The binder covers a largely helical surface of a TPM domain-containing protein from Comamonadaceae. This surface combines the target's N-terminal stretch, rich in hydrophobic and basic side chains, with a few residues from later in the chain.

Target sequence: MFKTLRRILKHRWLDESDTHRAVPPAMVKRLMQRVAASEKRHSGEIRICVEAGLPMSYLWRGATARERAVTLFGKLRVWDTEHNNGVLVYLLLAEHAIELVADRGLNQHVPPAEWRAMTRRMGQAFSERRFEDGLTQALEELSAVLVRHFPLAEGEQHHNELPDRPVLG

Starting design, an 85-residue minibinder with four helices: MTAEEVIERLERYVRAFSPAEDEEFEREIEEMKEIFKAELGNASREELIELLEELAEEAEELKDERDAYFRVYPSLKAMLKKMEQ

Computed backbone of the complex, before any changes:
């Protein structure tokens, strides 16, 4: 019943200020510190993006949060890693949606069911507006996967290939 | 209230709190209005009431996003009151 109209309105009820309330500056700093600490143990990259709502062009086409996340994976250059081991954590506030978009190097080791299980656990926290808990859980789980499959050798240094700062929009 | 009047009030929401008024924004508004007309153009009074009730329920979830809540919820309730007359 009026699905497209309702979706458009819900995505227009929120704006960028809502992303900054969900992930305030002190939380951004803590998340960046967690990402940086994680990257000492593995060669992958983790990016976080939080959006209030989809662009109108996505809403007009009936595009999904997943489609947006895949586009952002490209635009944020999450693919730009030596071992194809970047992962994007995407949160869409208007739909309470979370997407994990992983590059080919990770998908060789992690089956779709495991990705879905991670997303489900994170989604519970996000549905309760516990954004820091959910994002911290995501980082811990993703870090564990990356350490398991792309560990850094003792004494090996990793150059940060992508920015650690969450993108808020 | 008619479907056209509902569409006009919903457009007012989108305009009242938008940060931009450039050509891209106006194009998006016109696209939005065409979708609203296509979905609501033949809606019955009962269907409009159900829509507004569902929107009001969804808007209540914005209580923690306080600015959005105050932009949307009171006017949805006012439209529902008019529809019930």
């Amino acid at each position: 019943m009026f699905k497209t109209l309702r979706r458009i309105l819900k995505h227009r009820w929120l704006d960028e200020s809502d992303t900054h309330r969900a992930v305030p500056p002190a939380m951004v700093k803590r998340l960046m510190q967690r990402v940086a600490a994680s990257e000492k143990r593995h060669s992958g990259e983790i990016r976080i993006c939080v959006e209030a709502g989809l662009p109108m062009s996505y809403l007009w086409r009936g595009a999904t949060a997943r489609e947006r996340a895949v586009t952002l994976f490209g635009k944020l250059r999450v693919w730009d890693t030596e071992h194809n081991n970047g992962v994007l954590v995407y949160l869409l506030l208007a739909e309470h949606a979370i997407e994990l978009v992983a590059d080919r190097g990770l998908n060789q080791h992690v089956p779709p069911a495991e990705w879905r299980a991670m997303t489900r656990r994170m989604g519970q926290a996000f549905s309760e507006r516990r954004f820091e808990d959910g994002l911290t859980q995501a980082l811990e789980e993703l870090s564990a996967v990356l350490v398991r499959h792309f560990p850094l050798a003792e004494g090996e240094q990793h150059h940060n290939e992508l920015p650690d700062r969450p993108v808020l929009g | 209230m008619t479907a056209e009047e509902v569409i006009e009030r919903l457009e007012r929401y989108v305009r009242a709190f938008s940060p931009a008024e450039d050509e891209e924004f106006e194009r998006e508004i016109e696209e939005m209005k065409e979708i609203f007309k296509a979905e609501l153009g033949n809606a019955s009074r009962e269907e409009l009431i159900e829509l507004l009730e569902e929107l009001a329920e969804e808007a209540e979830e914005l209580k923690d996003e306080r600015d959005a809540y105050f932009r949307v919820y009171p006017s949805l309730k006012a439209m529902l009151k008019k529809m019930e007359q």

Every structure here, and every gain, loss or tie, is computed rather than measured. All changes are in the binder, and each mutant is made from, and compared with, the best design so far.

## Mutant 1

Q: Binder L40 in helix 2 touches target F2 and L5. E58 in helix 3 forms a salt bridge with target R6 and meets K10 and W13, and V72 in helix 4 also meets W13. What does L40V+E58K+V72L do?

A: It is predicted to bind much more weakly and is dropped. No reliable complex emerges, but a lysine facing target R6 and K10 may turn attraction into repulsion.

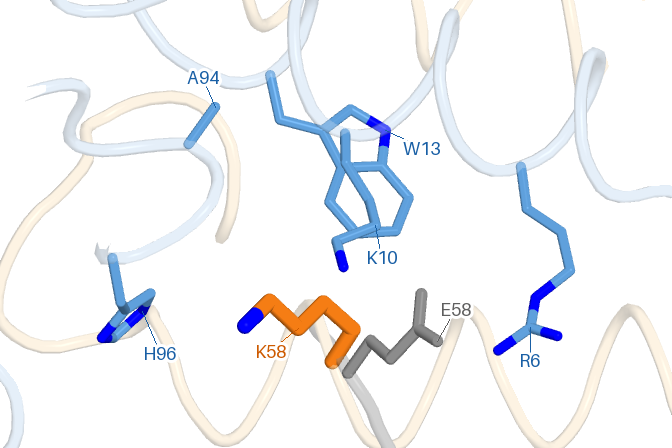
E58K overlaid on the earlier pose near target R6, K10 and W13, with the old side chain gray, the new one orange and target residues blue. Here and below, any dashes link polar atoms that lie close in one sampled model; a bond that most other predictions lack is treated as absent in the text.

## Mutant 2

Q: Binder E65 in helix 3 pairs with target R129, while N42, R66 and K81 have no lasting target contact. How does N42G+E65L+R66K+K81E fare?

A: Predicted binding is tighter, and all four changes stay. L65 rests against target D18, and K66 grazes R21. Giving up a salt bridge for these contacts does not obviously explain the gain.

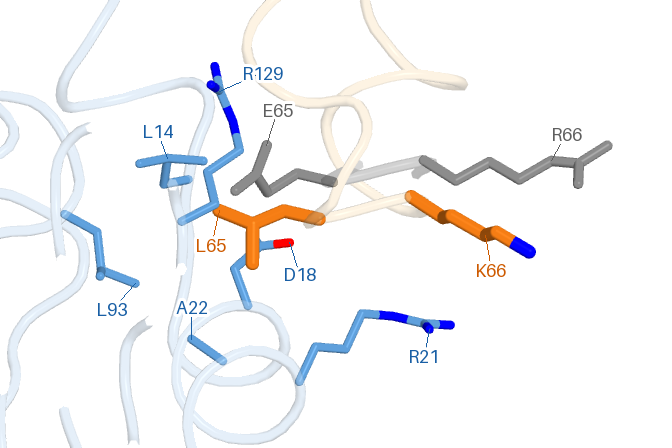
E65L and R66K near target D18, R21 and R129.

## Mutant 3

Q: In binder helix 3, E47 touches target F2, E61 makes a backbone hydrogen bond to target R129, and D64 forms a salt bridge with R129. A68 brushes target W13, L14 and D18. What about E47H+E61M+D64P+A68N?

A: This mutant is predicted to bind far more weakly and is discarded. Its placement is uncertain, though removing three acids opposite a basic surface could hurt, as could proline in a helix.

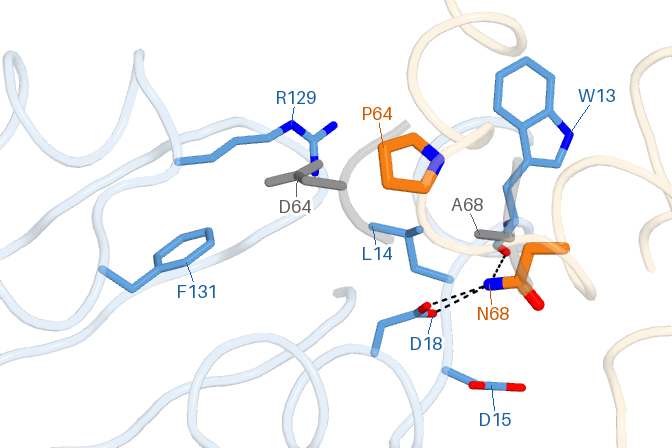
A68N and D64P near target W13, L14, D18 and R129.

## Mutant 4

Q: Binder F17 in helix 1 lies against target R12 and W13. L40 covers target F2 and L5, while E58 and D64 pair with target R6 and R129, respectively. What follows from F17L+L40N+E58Y+D64E?

A: Much weaker binding is predicted, with no dependable structure, so the changes are left behind. Asparagine probably suits the hydrophobic F2 and L5 poorly, and tyrosine cannot keep the salt bridge to target R6.

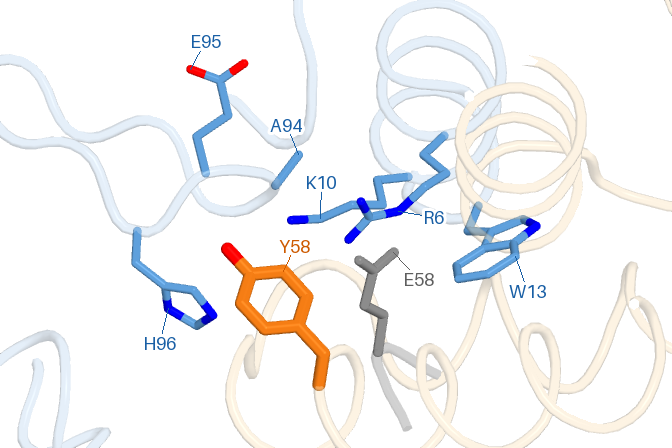
E58Y overlaid on the earlier pose near target R6, K10 and W13.

## Mutant 5

Q: Binder E39 in helix 2 touches target F2 and hydrogen-bonds to T4 and the backbone of T4 and L5. L55 in helix 3 meets target R6, L9 and W13, and L65 meets D18. How does E39I+L55V+L65Y compare?

A: It is set aside, being predicted to bind far more weakly. The complex is unclear, but isoleucine cannot make E39's side-chain hydrogen bonds, and valine may not reach target L9.

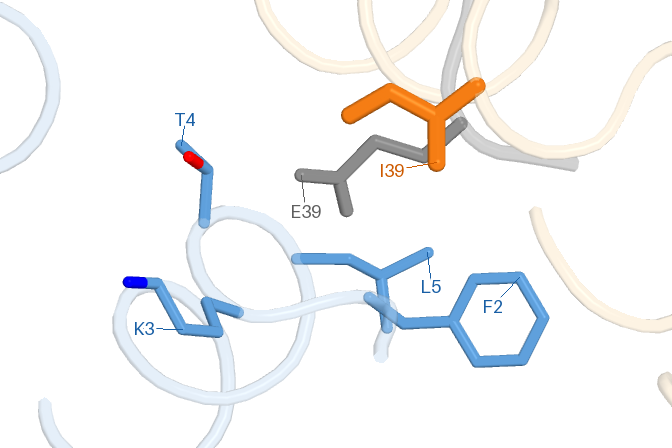
E39I overlaid on the earlier pose near target F2, K3, T4 and L5.

## Mutant 6

Q: Binder E28 in helix 2 touches target M56 and W60, and E58 meets target R6, K10 and W13. V6 and E53 make no regular contact. What comes of V6I+E28D+E53R+E58D?

A: The mutant is predicted to bind more tightly and becomes the best design so far. D28 keeps both contacts, D58 holds target R6 and K10 but leaves W13, and binder E61 gains a salt bridge to K10. Keeping the negative charge while shortening the side chain may suit this basic patch, although no change is tested alone.

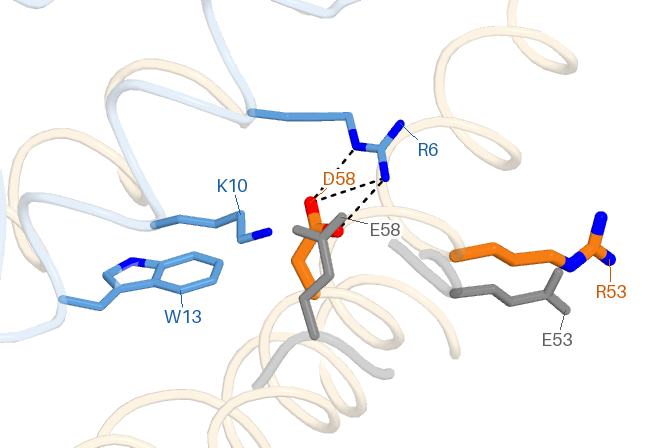
E58D and E53R with target R6, K10 and W13.

## Mutant 7

Q: Binder F36 in helix 2 sits against target L5, I8 and L9, and E54 in helix 3 pairs with target R6. What is the effect of F36E+E54R?

A: The pair is predicted to bind more weakly and is not kept. E36 only skims target L5, and R54 brings positive charge close to target R6. Lost hydrophobic packing and repulsion are both plausible causes.

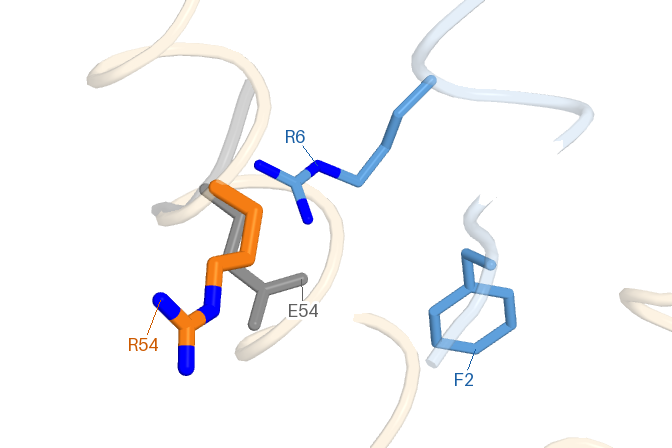
E54R near target F2 and R6.

## Mutant 8

Q: Binder A59 in helix 3 just reaches target W13, and A68 in helix 4 touches target L14. What does A59M+A68V bring?

A: Predicted binding is about the same, so both alanines stay. M59 and V68 each meet target W13, and V68 retains L14. Binder L62 loses W13, however, and other contacts shift, so gains and losses may cancel.

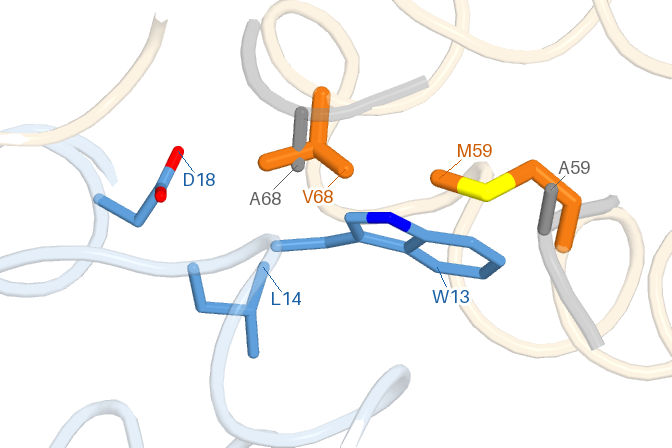
A68V and A59M near target W13, L14 and D18.

## Mutant 9

Q: Binder E39 hydrogen-bonds to target T4 and L5, L55 touches target L5, R6, L9 and W13, and D64 meets R129. R71 in helix 4 bonds to target W13's backbone and pairs with D15. How does E39Q+L55E+D64Y+R71K do?

A: It is predicted to bind much more weakly and goes no further. No trustworthy arrangement is found, but burying a glutamate against the target's leucines is a likely cost.

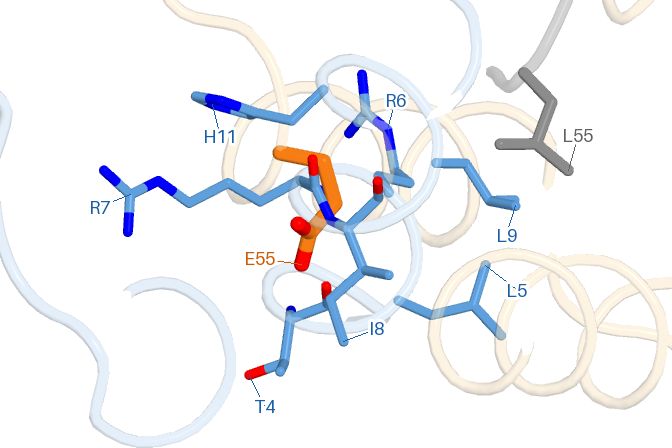
L55E overlaid on the earlier pose near target L5, R6 and L9.

## Mutant 10

Q: Along binder helix 3, L51 touches target F2 and L5, L55 spans target L5, R6, L9 and W13, and D58 pairs with R6 and meets K10. What happens with L51A+L55F+D58F?

A: The prediction is far weaker binding, without a settled complex, and the mutant is dropped. Alanine may leave a gap, two rings may crowd the target helix, and position 58 loses its charge.

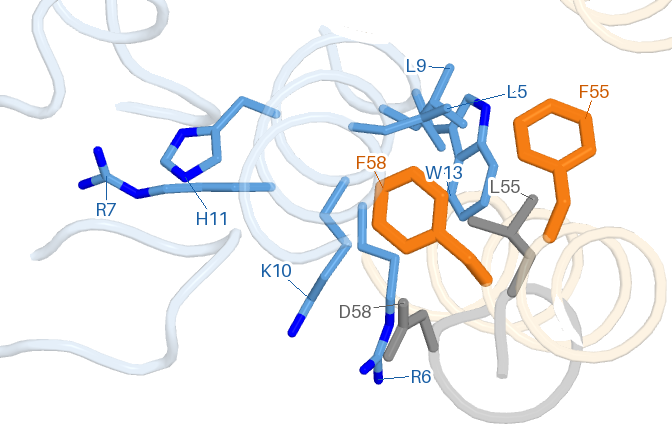
L55F and D58F overlaid on the earlier pose near target R6, L9, K10 and W13.

## Mutant 11

Q: Neither binder P19, in the first loop, nor Y69, in helix 4, consistently touches the target. What does P19T+Y69L do?

A: Tighter binding is predicted, and both changes carry forward. T19 hydrogen-bonds to target D15, and L69 reaches target W13. Threonine offers a hydroxyl and a backbone NH that proline lacks, while leucine suits the tryptophan ring, so either could contribute.

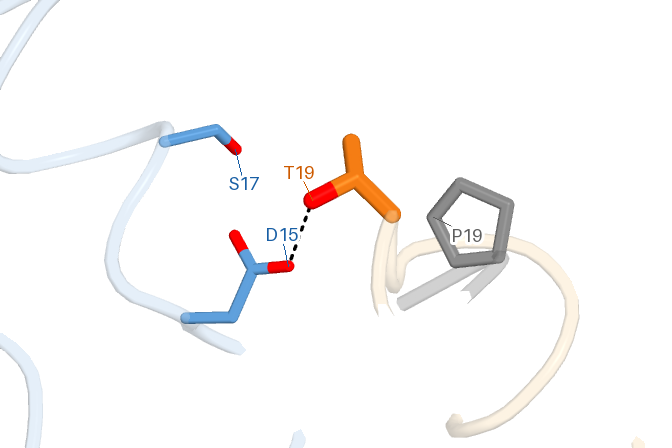
P19T near target D15 and S17, with the old binder overlaid on the new pose.

## Mutant 12

Q: Binder V72 touches target W13. How does V72L fare alone?

A: It is predicted to bind more tightly and is kept. L72 still meets target W13, and binder D58 regains contact with it. The longer side chain probably fits the ring more snugly. This suggests that mutant 1 suffers from its other changes, although its background differs.

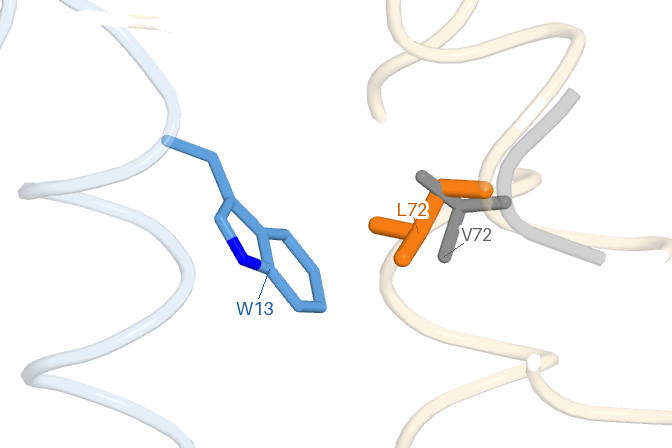
V72L beside target W13.

## Mutant 13

Q: Binder F17 meets target W13, and loop residue A20 grazes D15. In helix 2, I35 touches target I8 and W60, and F36 covers L5, I8 and L9. What about F17M+A20I+I35L+F36L?

A: Binding is predicted to be much weaker, so none is retained. All four remain hydrophobic, which hints that shape matters too, but there is no credible complex to inspect.

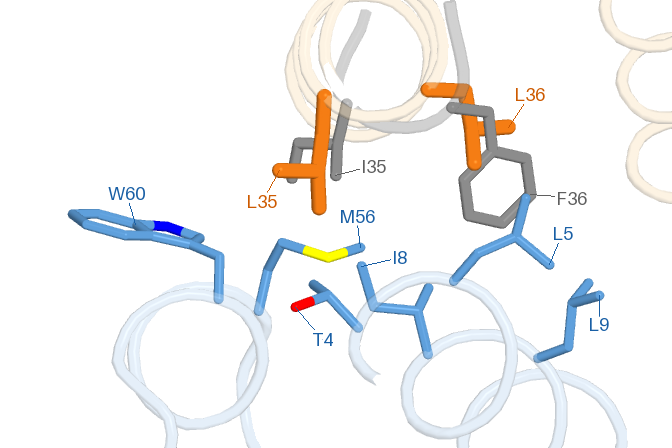
I35L and F36L overlaid on the earlier pose near target L5, I8, L9 and W60.

## Mutant 14

Q: Binder L10 in helix 1, F36 and L55 all touch target L9, and E39 hydrogen-bonds to the backbone of target K3, T4 and L5. What results from L10Q+F36Q+E39Q+L55F?

A: This combination is predicted to bind far more weakly and is abandoned. Its position is unresolved, but polar glutamines at 10 and 36 would probably disrupt the hydrophobic cover over target L9.

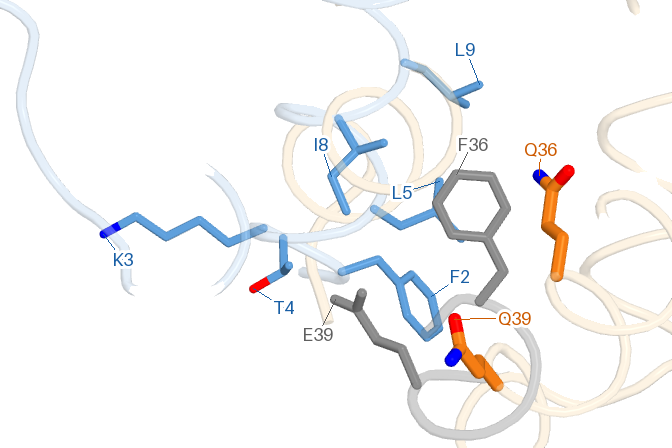
E39Q and F36Q overlaid on the earlier pose near target K3, T4, L5, I8 and L9.

## Mutant 15

Q: Binder Y13 in helix 1 makes only glancing contact with target W13. What is the effect of Y13Q?

A: The mutant is predicted to bind much more weakly, with no reliable placement, so tyrosine stays. Such a light contact does not explain the loss. The ring may instead support the binder's own fold.

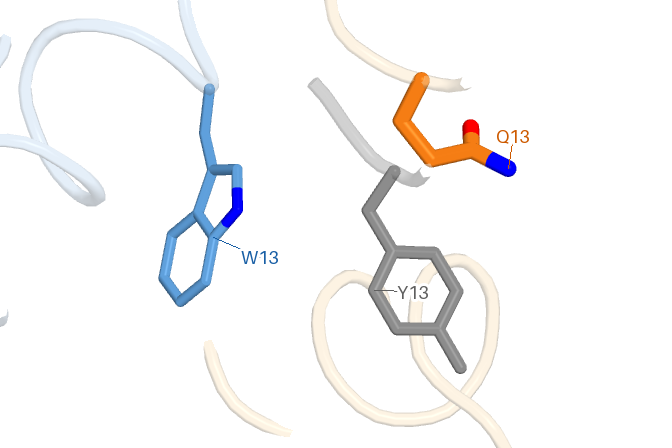
Y13Q overlaid on the earlier pose near target W13.

## Mutant 16

Q: Binder loop residue S18 brushes target D15. D64 touches target R129 and makes a backbone hydrogen bond to it, while D67 in helix 4 has no lasting contact. How does S18N+D64G+D67P compare?

A: It is predicted to bind more tightly, and all three changes stay. N18 hydrogen-bonds to target R12's backbone, and G64 only grazes R129. Binder L65 gains target H96 but loses L14, and T19 keeps just its backbone bond to target D15. The new hydrogen bond may help, or glycine and proline may favorably shape the turn between helices 3 and 4.

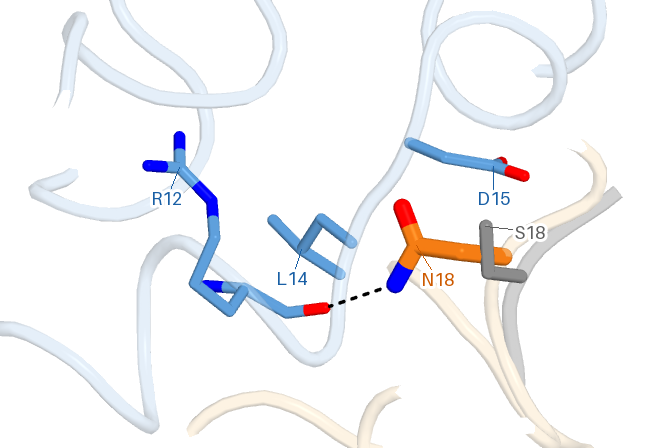
S18N near target R12, L14 and D15.

## The overall best

Mutant 16 is the best design overall and is predicted to bind far more tightly than the start, with a confidently modelled interface. It combines the changes from mutants 2, 6, 11, 12 and 16.

Final sequence: MTAEEIIERLERYVRAFNTAEDEEFERDIEEMKEIFKAELGGASREELIELLRELAEDAEELKGLKPALFRLYPSLKAMLEKMEQ

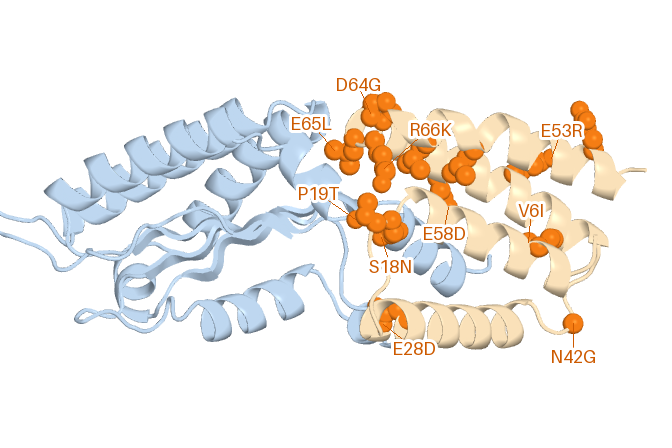
The final complex, with the target pale blue, the binder pale orange and side chains that differ from the start as orange spheres.

## What the target favors

The predictions favor hydrophobic cover over target F2, L5, I8 and L9, supplied by binder L10, I35, F36, L40, L51 and L55. Target W13 is surrounded by binder F17, L55, A59, L69 and L72, with leucine preferred to valine at 72. Added bulk at 59 and 68 together brings no predicted gain.

Around this core, the models favor acids at binder 54, 58 and 61, facing target R6 and K10, and a glutamate at 39 to hold the backbone of target K3 to L5. Polar N18 and T19 reach target R12 and D15, binder K66 pairs with target D15 and D18, and binder L65 nestles among target L93, H96, R129 and F131.

The predictions argue against positive charge opposite target R6, polar or reshaped side chains in the hydrophobic core, and glutamine in place of binder Y13. Only V72L and Y13Q are tested alone, so the other preferences are inferred from grouped changes and modelled contacts.